The target was a CheW-like domain-containing protein from Cyanophyceae.

Target sequence: MKIVNYSFYCFIPFIQNYLTILMIETQSLSKQKAVGDPYLQLQIDSQTQILLPMVMTKEVLNIPSSRLTVMPNMPPFFLGLLNQRSRIFWAVDLGHFLNLSSLKLDCPHYSIAIIHSRKKALALAVEKVMGVTRFPQEKIESPFSTVEAGLIPYLQGCIPQERQLFLILDPEAILEAAILNI

Starting minibinder: SKLQKEMVDENLKMGKSIVRAMPSKKSKRKVARKIRKIFRMGIKEFGFPDYLMDYVDDVLNETVNN

The predicted pose of the binder on its target:
Amino acid sequence: MKIVNYSFYCFIPFIQNYLTILMIETQSLSKQKAVGDPYLQLQIDSQTQILLPMVMTKEVLNIPSSRLTVMPNMPPFFLGLLNQRSRIFWAVDLGHFLNLSSLKLDCPHYSIAIIHSRKKALALAVEKVMGVTRFPQEKIESPFSTVEAGLIPYLQGCIPQERQLFLILDPEAILEAAILNI
Amino acid sequence: SKLQKEMVDENLKMGKSIVRAMPSKKSKRKVARKIRKIFRMGIKEFGFPDYLMDYVDDVLNETVNN
């Protein structure tokens, strides 16, 4: 397979994910005009945007898929083990875990958000990290009337927009559910 | 190729925005150096021609100084 066509598919997101990581790292040095709590914006599929509270995000990575060690006899959402900075993290396909879209098998790189709470941590693999965004708390609405019942236990809320619905992830709920199934 | 340059230009929109957001010329230079490293990594990883790295350098230098 020639790299040219594959490069078009993967070059833009490869650079964008690293630039997003840099933007997150430098946000304390940049001018701040926006009001509200910061969220990491994650794209699961063409119609689904997830907001991850930045306070629960330890690290964002763009890694080759080969860095995950595949394990047999694991739940289908489990991608493998990630060794990062001498720590081992379970890596989970977030879209698959939430019963949304699964990651594409032919992409050579994963975008990873490592979430943490107390002594628990998990690597969430997503298709694309879109950036950091802020929303005031008054824009956050209940997801009950908007999303499927199976998704509700993993959400803190939602933010309706004109053409987009943002789902605010509950990282504690993800950590508890994923760890119980490992 | 023209397509490869268009891909680089698409990513440079974000790179320039990050530089412009920095509060001082010193911080703009520091951030620009990190952005250069990211582009160098991607250009090498995906086999893009080296002249695109020179182009990235020119764009980032202009953004830092303006």

All structures and outcomes here were predicted by computer, and real binding may differ.

## Mutant 1

With M22Y, V31Y and I38F, the binder's predicted engagement with the target faded sharply. In the starting design, loop residue M22 had rested on target T26, and I38, in helix 2, on target I15, Y18 and L19. V31 had only grazed the target. Three new rings may have crowded the interface, but the mutant could not be placed reliably.

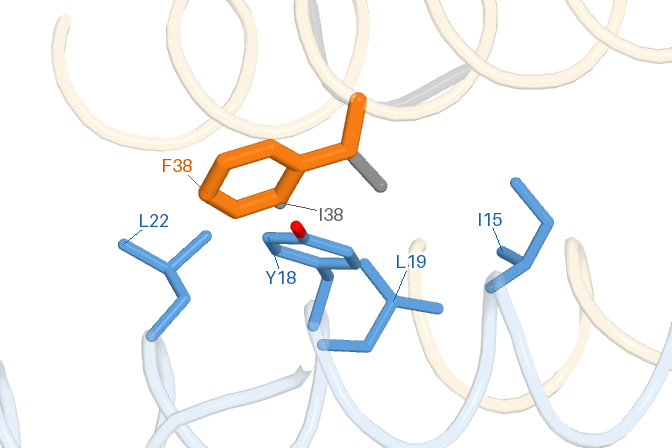
I38F overlaid on the earlier pose near target I15, Y18 and L19, with the old side chain gray, the new one orange and target residues blue. Dashes in these pictures mark polar contacts in a single prediction; the text counts only contacts that most of the models share.

## Mutant 2

Next came M14Q and V31I, and predicted binding worsened. Binder M14, in helix 1, had lain against target L19, T20 and M23. A polar amide probably suited that largely greasy patch less well, although without a dependable pose the second swap could not be excused.

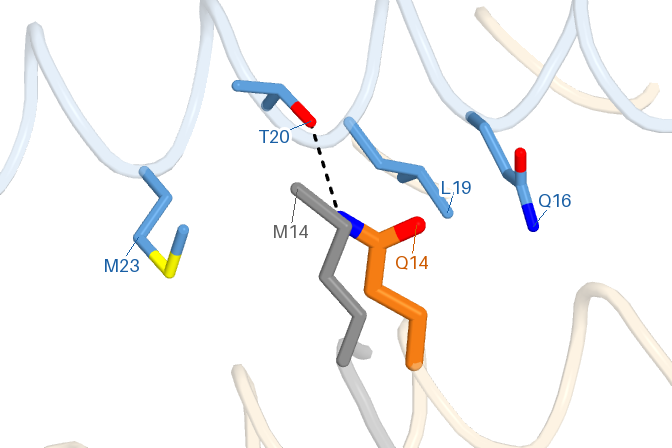
M14Q beside target Q16, L19, T20 and M23.

## Mutant 3

E10A and F46Y gave an interface that was likely better than the starting one. In helix 1, alanine gave up the glutamate's contact with target I12. In helix 2, tyrosine kept the ring against target S7, C10, F11 and F14, though a backbone hydrogen bond to S7 disappeared. Binder M7 traded target S7 for Y9, and binder F48 picked up target F8. Neither swap could take sole credit, and both were carried forward.

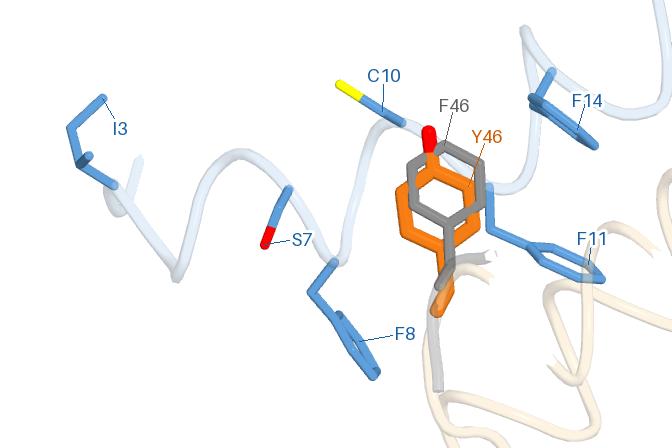
F46Y among target S7, C10, F11 and F14.

## Mutant 4

Between the best design so far and its K5L, A10E mutant, the better predicted binder was the existing design. Neither helix 1 position held a steady target contact before or after. Binder M7 lost target Y9, but the contacts otherwise explained little.

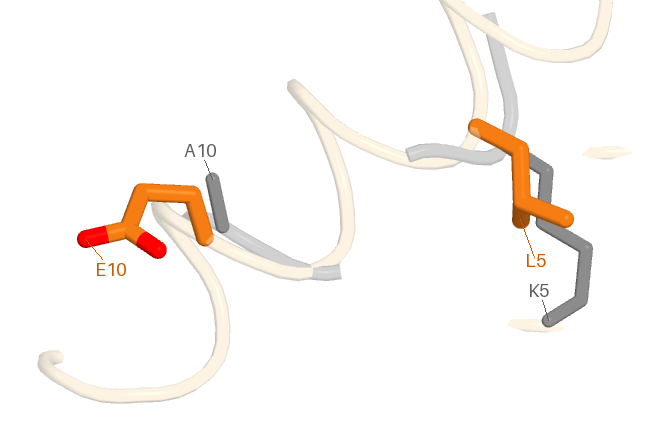
A10E and K5L, with no target residue near enough to draw.

## Mutant 5

With A10E, N11P and Y51K built in, the target was expected to find an essentially unchanged partner. Proline, in helix 1, could not donate the asparagine's hydrogen bond to the backbone of target I12, but it nestled against I12 and I15. Binder E10 also reached target I12, while position 51, in helix 3, stayed out of contact. Gains and losses may have cancelled, and none of the swaps was kept.

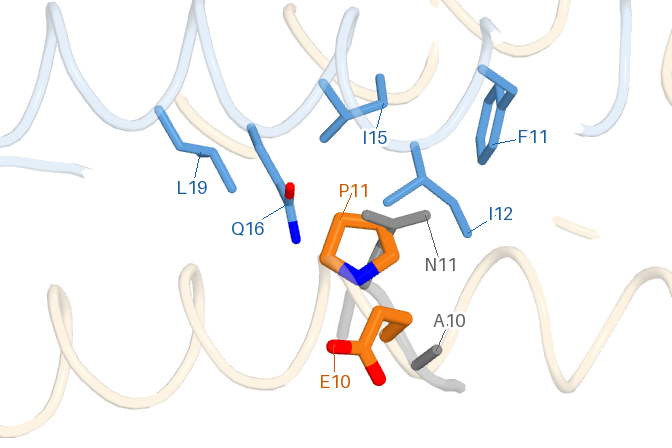
N11P and A10E near target I12, I15 and Q16.

## Mutant 6

Against the best design so far, the M22V, P23M mutant was probably a much weaker binder. Loop residue M22 had spanned target T26 and L29, while its neighbor P23 had skimmed target L29 and K31. No trustworthy pose emerged. Valine may have lacked the reach, or losing proline may have loosened the loop.

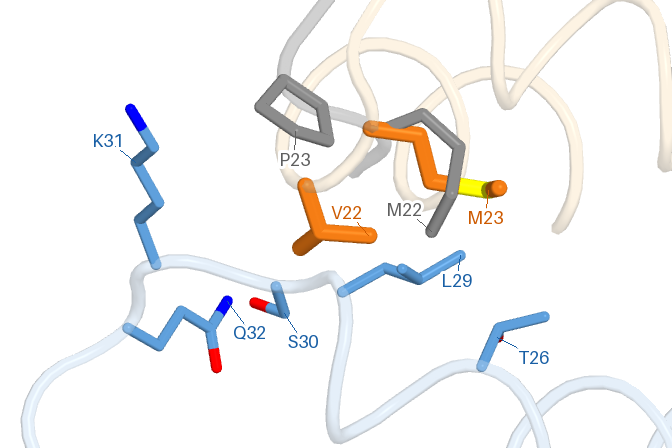
P23M and M22V overlaid on the earlier pose near target T26, L29 and K31.

## Mutant 7

After G15I, A21N and V31T, modelled engagement fell steeply. All three sites had made only glancing contact: G15 with target L19, A21 with target S30, and V31 with target L22 and T26. Such light contacts did not explain the loss, and the mutant's placement was uncertain.

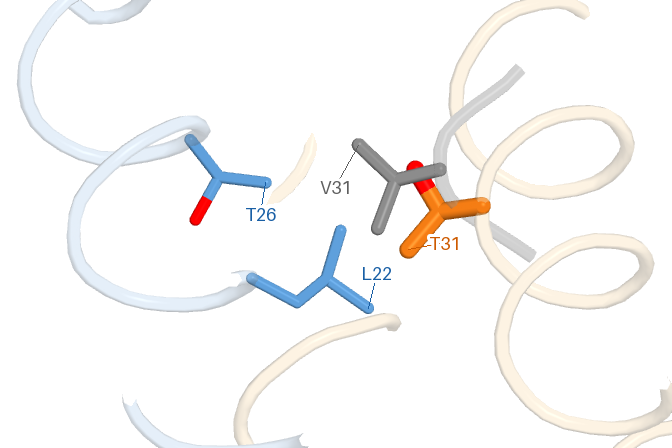
V31T beside target L22 and T26.

## Mutant 8

For I35E and G42Y, the predicted consequence was far worse binding. In helix 2, I35 had pressed against target L19 and L22, and G42 had sat just off target F11, F14 and I15. A charge among leucines and a bulky ring in a tight space were both plausible culprits, though no reliable complex confirmed either.

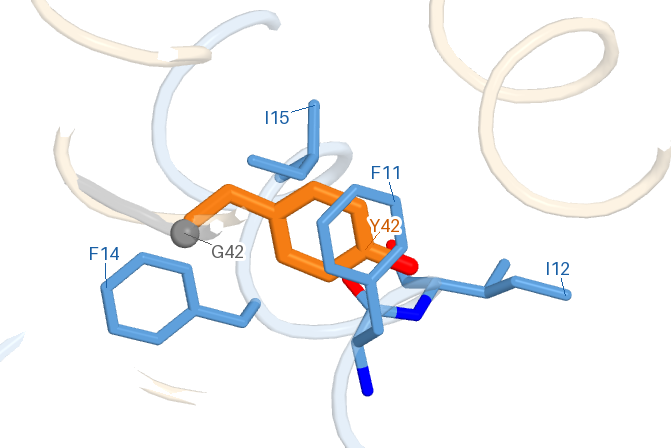
G42Y overlaid on the earlier pose near target F11, F14 and I15.

## Mutant 9

The I35M, Y46L interface was likely far poorer than that of the best design so far. Leucine removed the ring that had met target F11 and F14, while methionine put a more flexible chain beside target L19 and L22. Either might have spoiled the fit, and the pose remained unresolved.

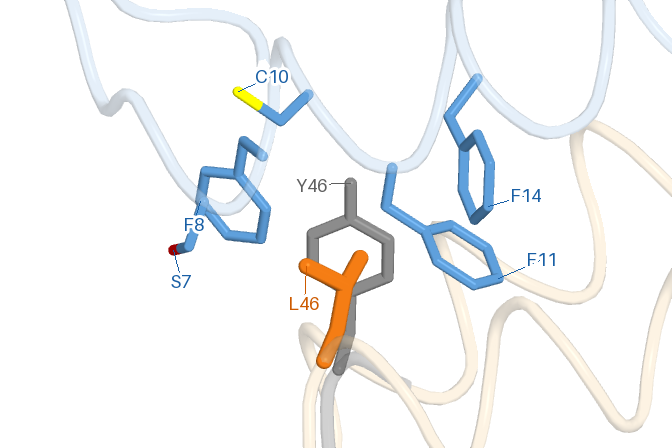
Y46L near target S7, C10, F11 and F14.

## Mutant 10

Set beside the Q4K, N11V, M41K mutant, the best design so far remained the better predicted binder. Valine exchanged a hydrogen bond for wider packing on target I12, I15 and Q16. Binder K4, near the N terminus, lost target F8, and K41, in helix 2, kept target F14 but lost Y18. Since mutant 5 had tolerated losing that hydrogen bond, the missing aromatic contacts seemed likelier causes.

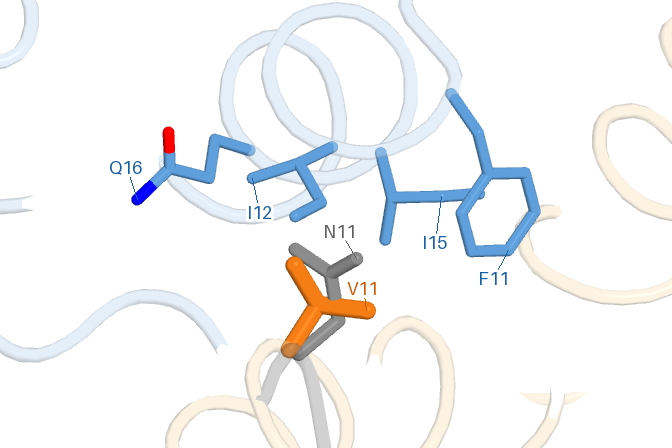
N11V near target I12, I15 and Q16, with the old binder overlaid on the new pose.

## Mutant 11

V8Y, F39L and M41Y were expected to give the target a far looser partner. Binder V8 had touched target F11, F39 had covered target I15, and M41 had lain along target F14 and Y18. The replacements were still largely hydrophobic, yet no convincing pose appeared, suggesting that shape mattered too.

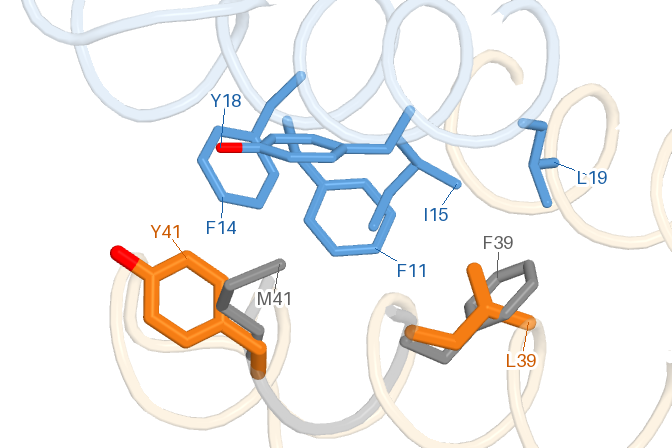
F39L and M41Y overlaid on the earlier pose near target F14, I15 and Y18.

## Mutant 12

The M14S, M22K, M41Y mutant probably bound much more weakly than the best design so far. The three methionines had covered a stretch from target F14 to L29. Replacing them with small polar, charged and bulky side chains presumably disrupted that packing, though the complex was too uncertain to show how.

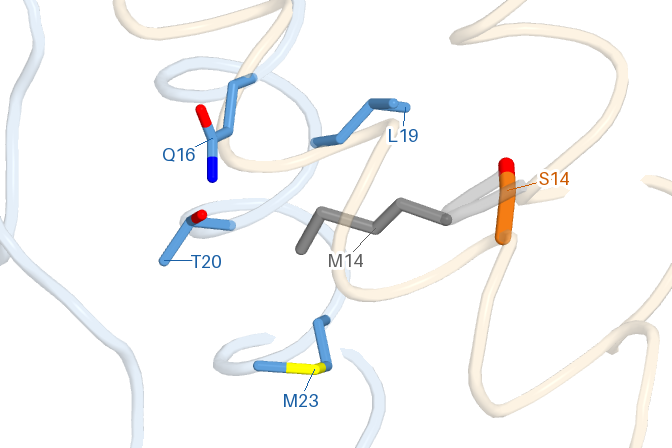
M14S overlaid on the earlier pose near target L19, T20 and M23.

## Mutant 13

With M7E, N11P and G15I, all in helix 1, predicted engagement intensified greatly. Binder M7 had contacted target F8, Y9, F11 and I12, whereas glutamate only brushed F8 and I12. Proline settled against target I12 and Q16, and the new isoleucine, like the glycine, hardly met target L19.

Elsewhere, binder M14 gained target Q16 and M130 but lost M23, and binder I18 gained target L22. Binder V8 left target F11, and binder I38 left target I15. N11P had appeared in a neutral mutant and G15I in a much poorer one, so the benefit seemed to depend on context, perhaps a reseating of helix 1. All three swaps were carried forward.

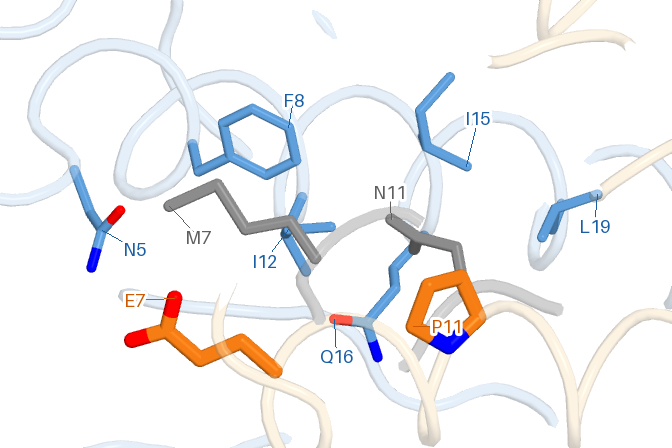
N11P and M7E near target F8, I12 and Q16, with the old binder overlaid on the new pose.

## Mutant 14

Then came A10Q, P11Y and I15F, and computed binding deteriorated badly. Binder P11 had fitted against target I12 and Q16, with the other two sites at the fringe of contact. Two large rings may have pushed helix 1 away, but no dependable pose was available.

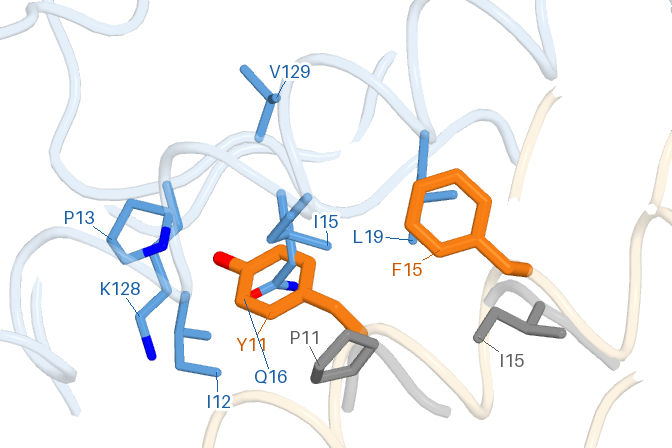
P11Y and I15F overlaid on the earlier pose near target I12, Q16 and L19.

## Mutant 15

L3E, P23K and L52Y made an interface likely far worse than that of the best design so far. Glutamate lost the leucine's contact with target F8, lysine merely brushed target Q32, and position 52, in helix 3, stayed clear. Binder A21 also lost its backbone hydrogen bond to target K31, perhaps because proline had braced the adjoining loop. New contacts, including a salt bridge from binder E7 to target K128, did not compensate.

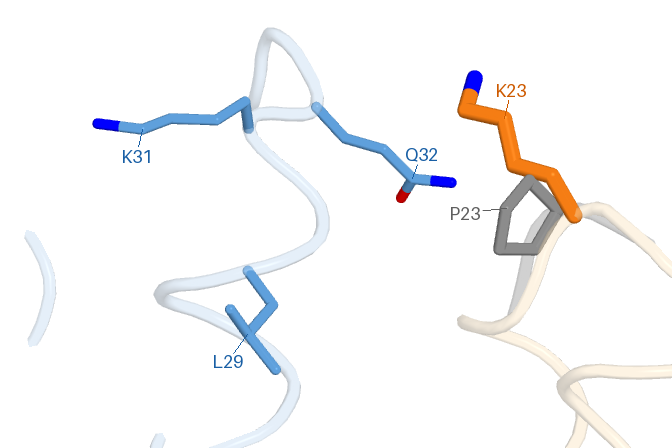
P23K near target L29, K31 and Q32.

## Mutant 16

Of the S1V, M22Q mutant and the best design so far, the latter was predicted to bind far better. Glutamine lost the methionine's hold on target T26 and L29, and the pose shifted, separating binder M14, A21 and I38 from target M130, K31 and L19, respectively. Binder S1 had scarcely touched target N5, making M22Q the likelier cause.

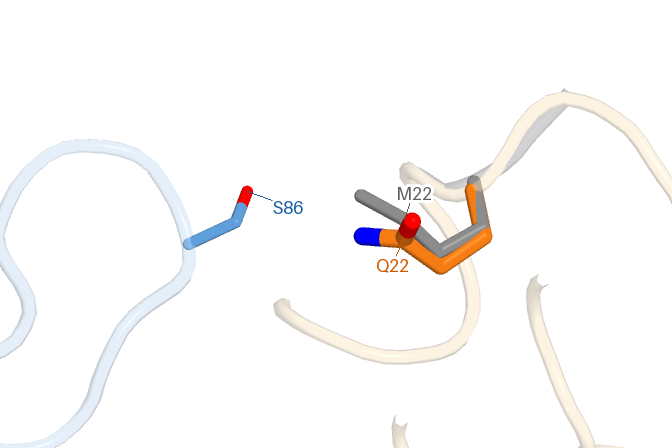
M22Q near target S86, with the old binder overlaid on the new pose.

## What the predictions favored

The best design overall was mutant 13, carrying M7E, E10A, N11P, G15I and F46Y. It was predicted to bind far better than the start.

Final sequence: SKLQKEEVDAPLKMIKSIVRAMPSKKSKRKVARKIRKIFRMGIKEYGFPDYLMDYVDDVLNETVNN

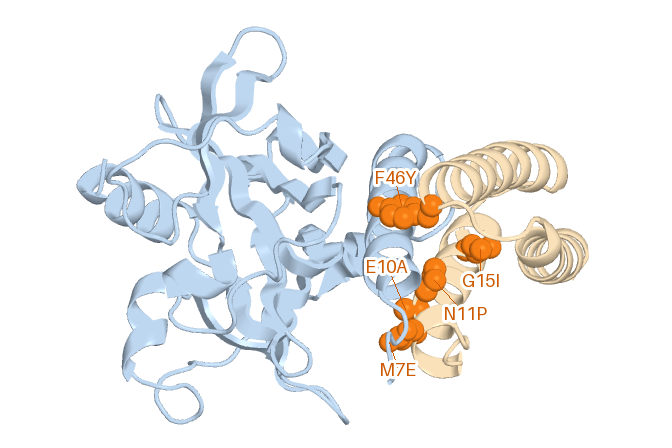
The final complex, with the target pale blue, the binder pale orange and the changed side chains as orange spheres.

The predictions favored a long hydrophobic face laid against the target's helical stretch from S7 to L29. In the middle, binder M14, I18, I35, I38 and F39 surrounded target L19 with nonpolar side chains. The target's aromatic residues F8, F11, F14 and Y18 were met by binder L3, M41 and I43 and the rings of Y46 and F48. At the other end, binder M22 covered target T26 and L29, beside the backbone hydrogen bond from binder A21 to target K31. In helix 1, E7, P11 and I15 were favored as a set.

Because swaps always came in groups, the cautions remained inferences. The predictions favored keeping binder M22 and P23, since every mutant that replaced either fared far worse. They also argued against polar or charged side chains at binder positions 3, 14, 35 and 41, losing the ring at 46, and adding bulky rings along the contact face.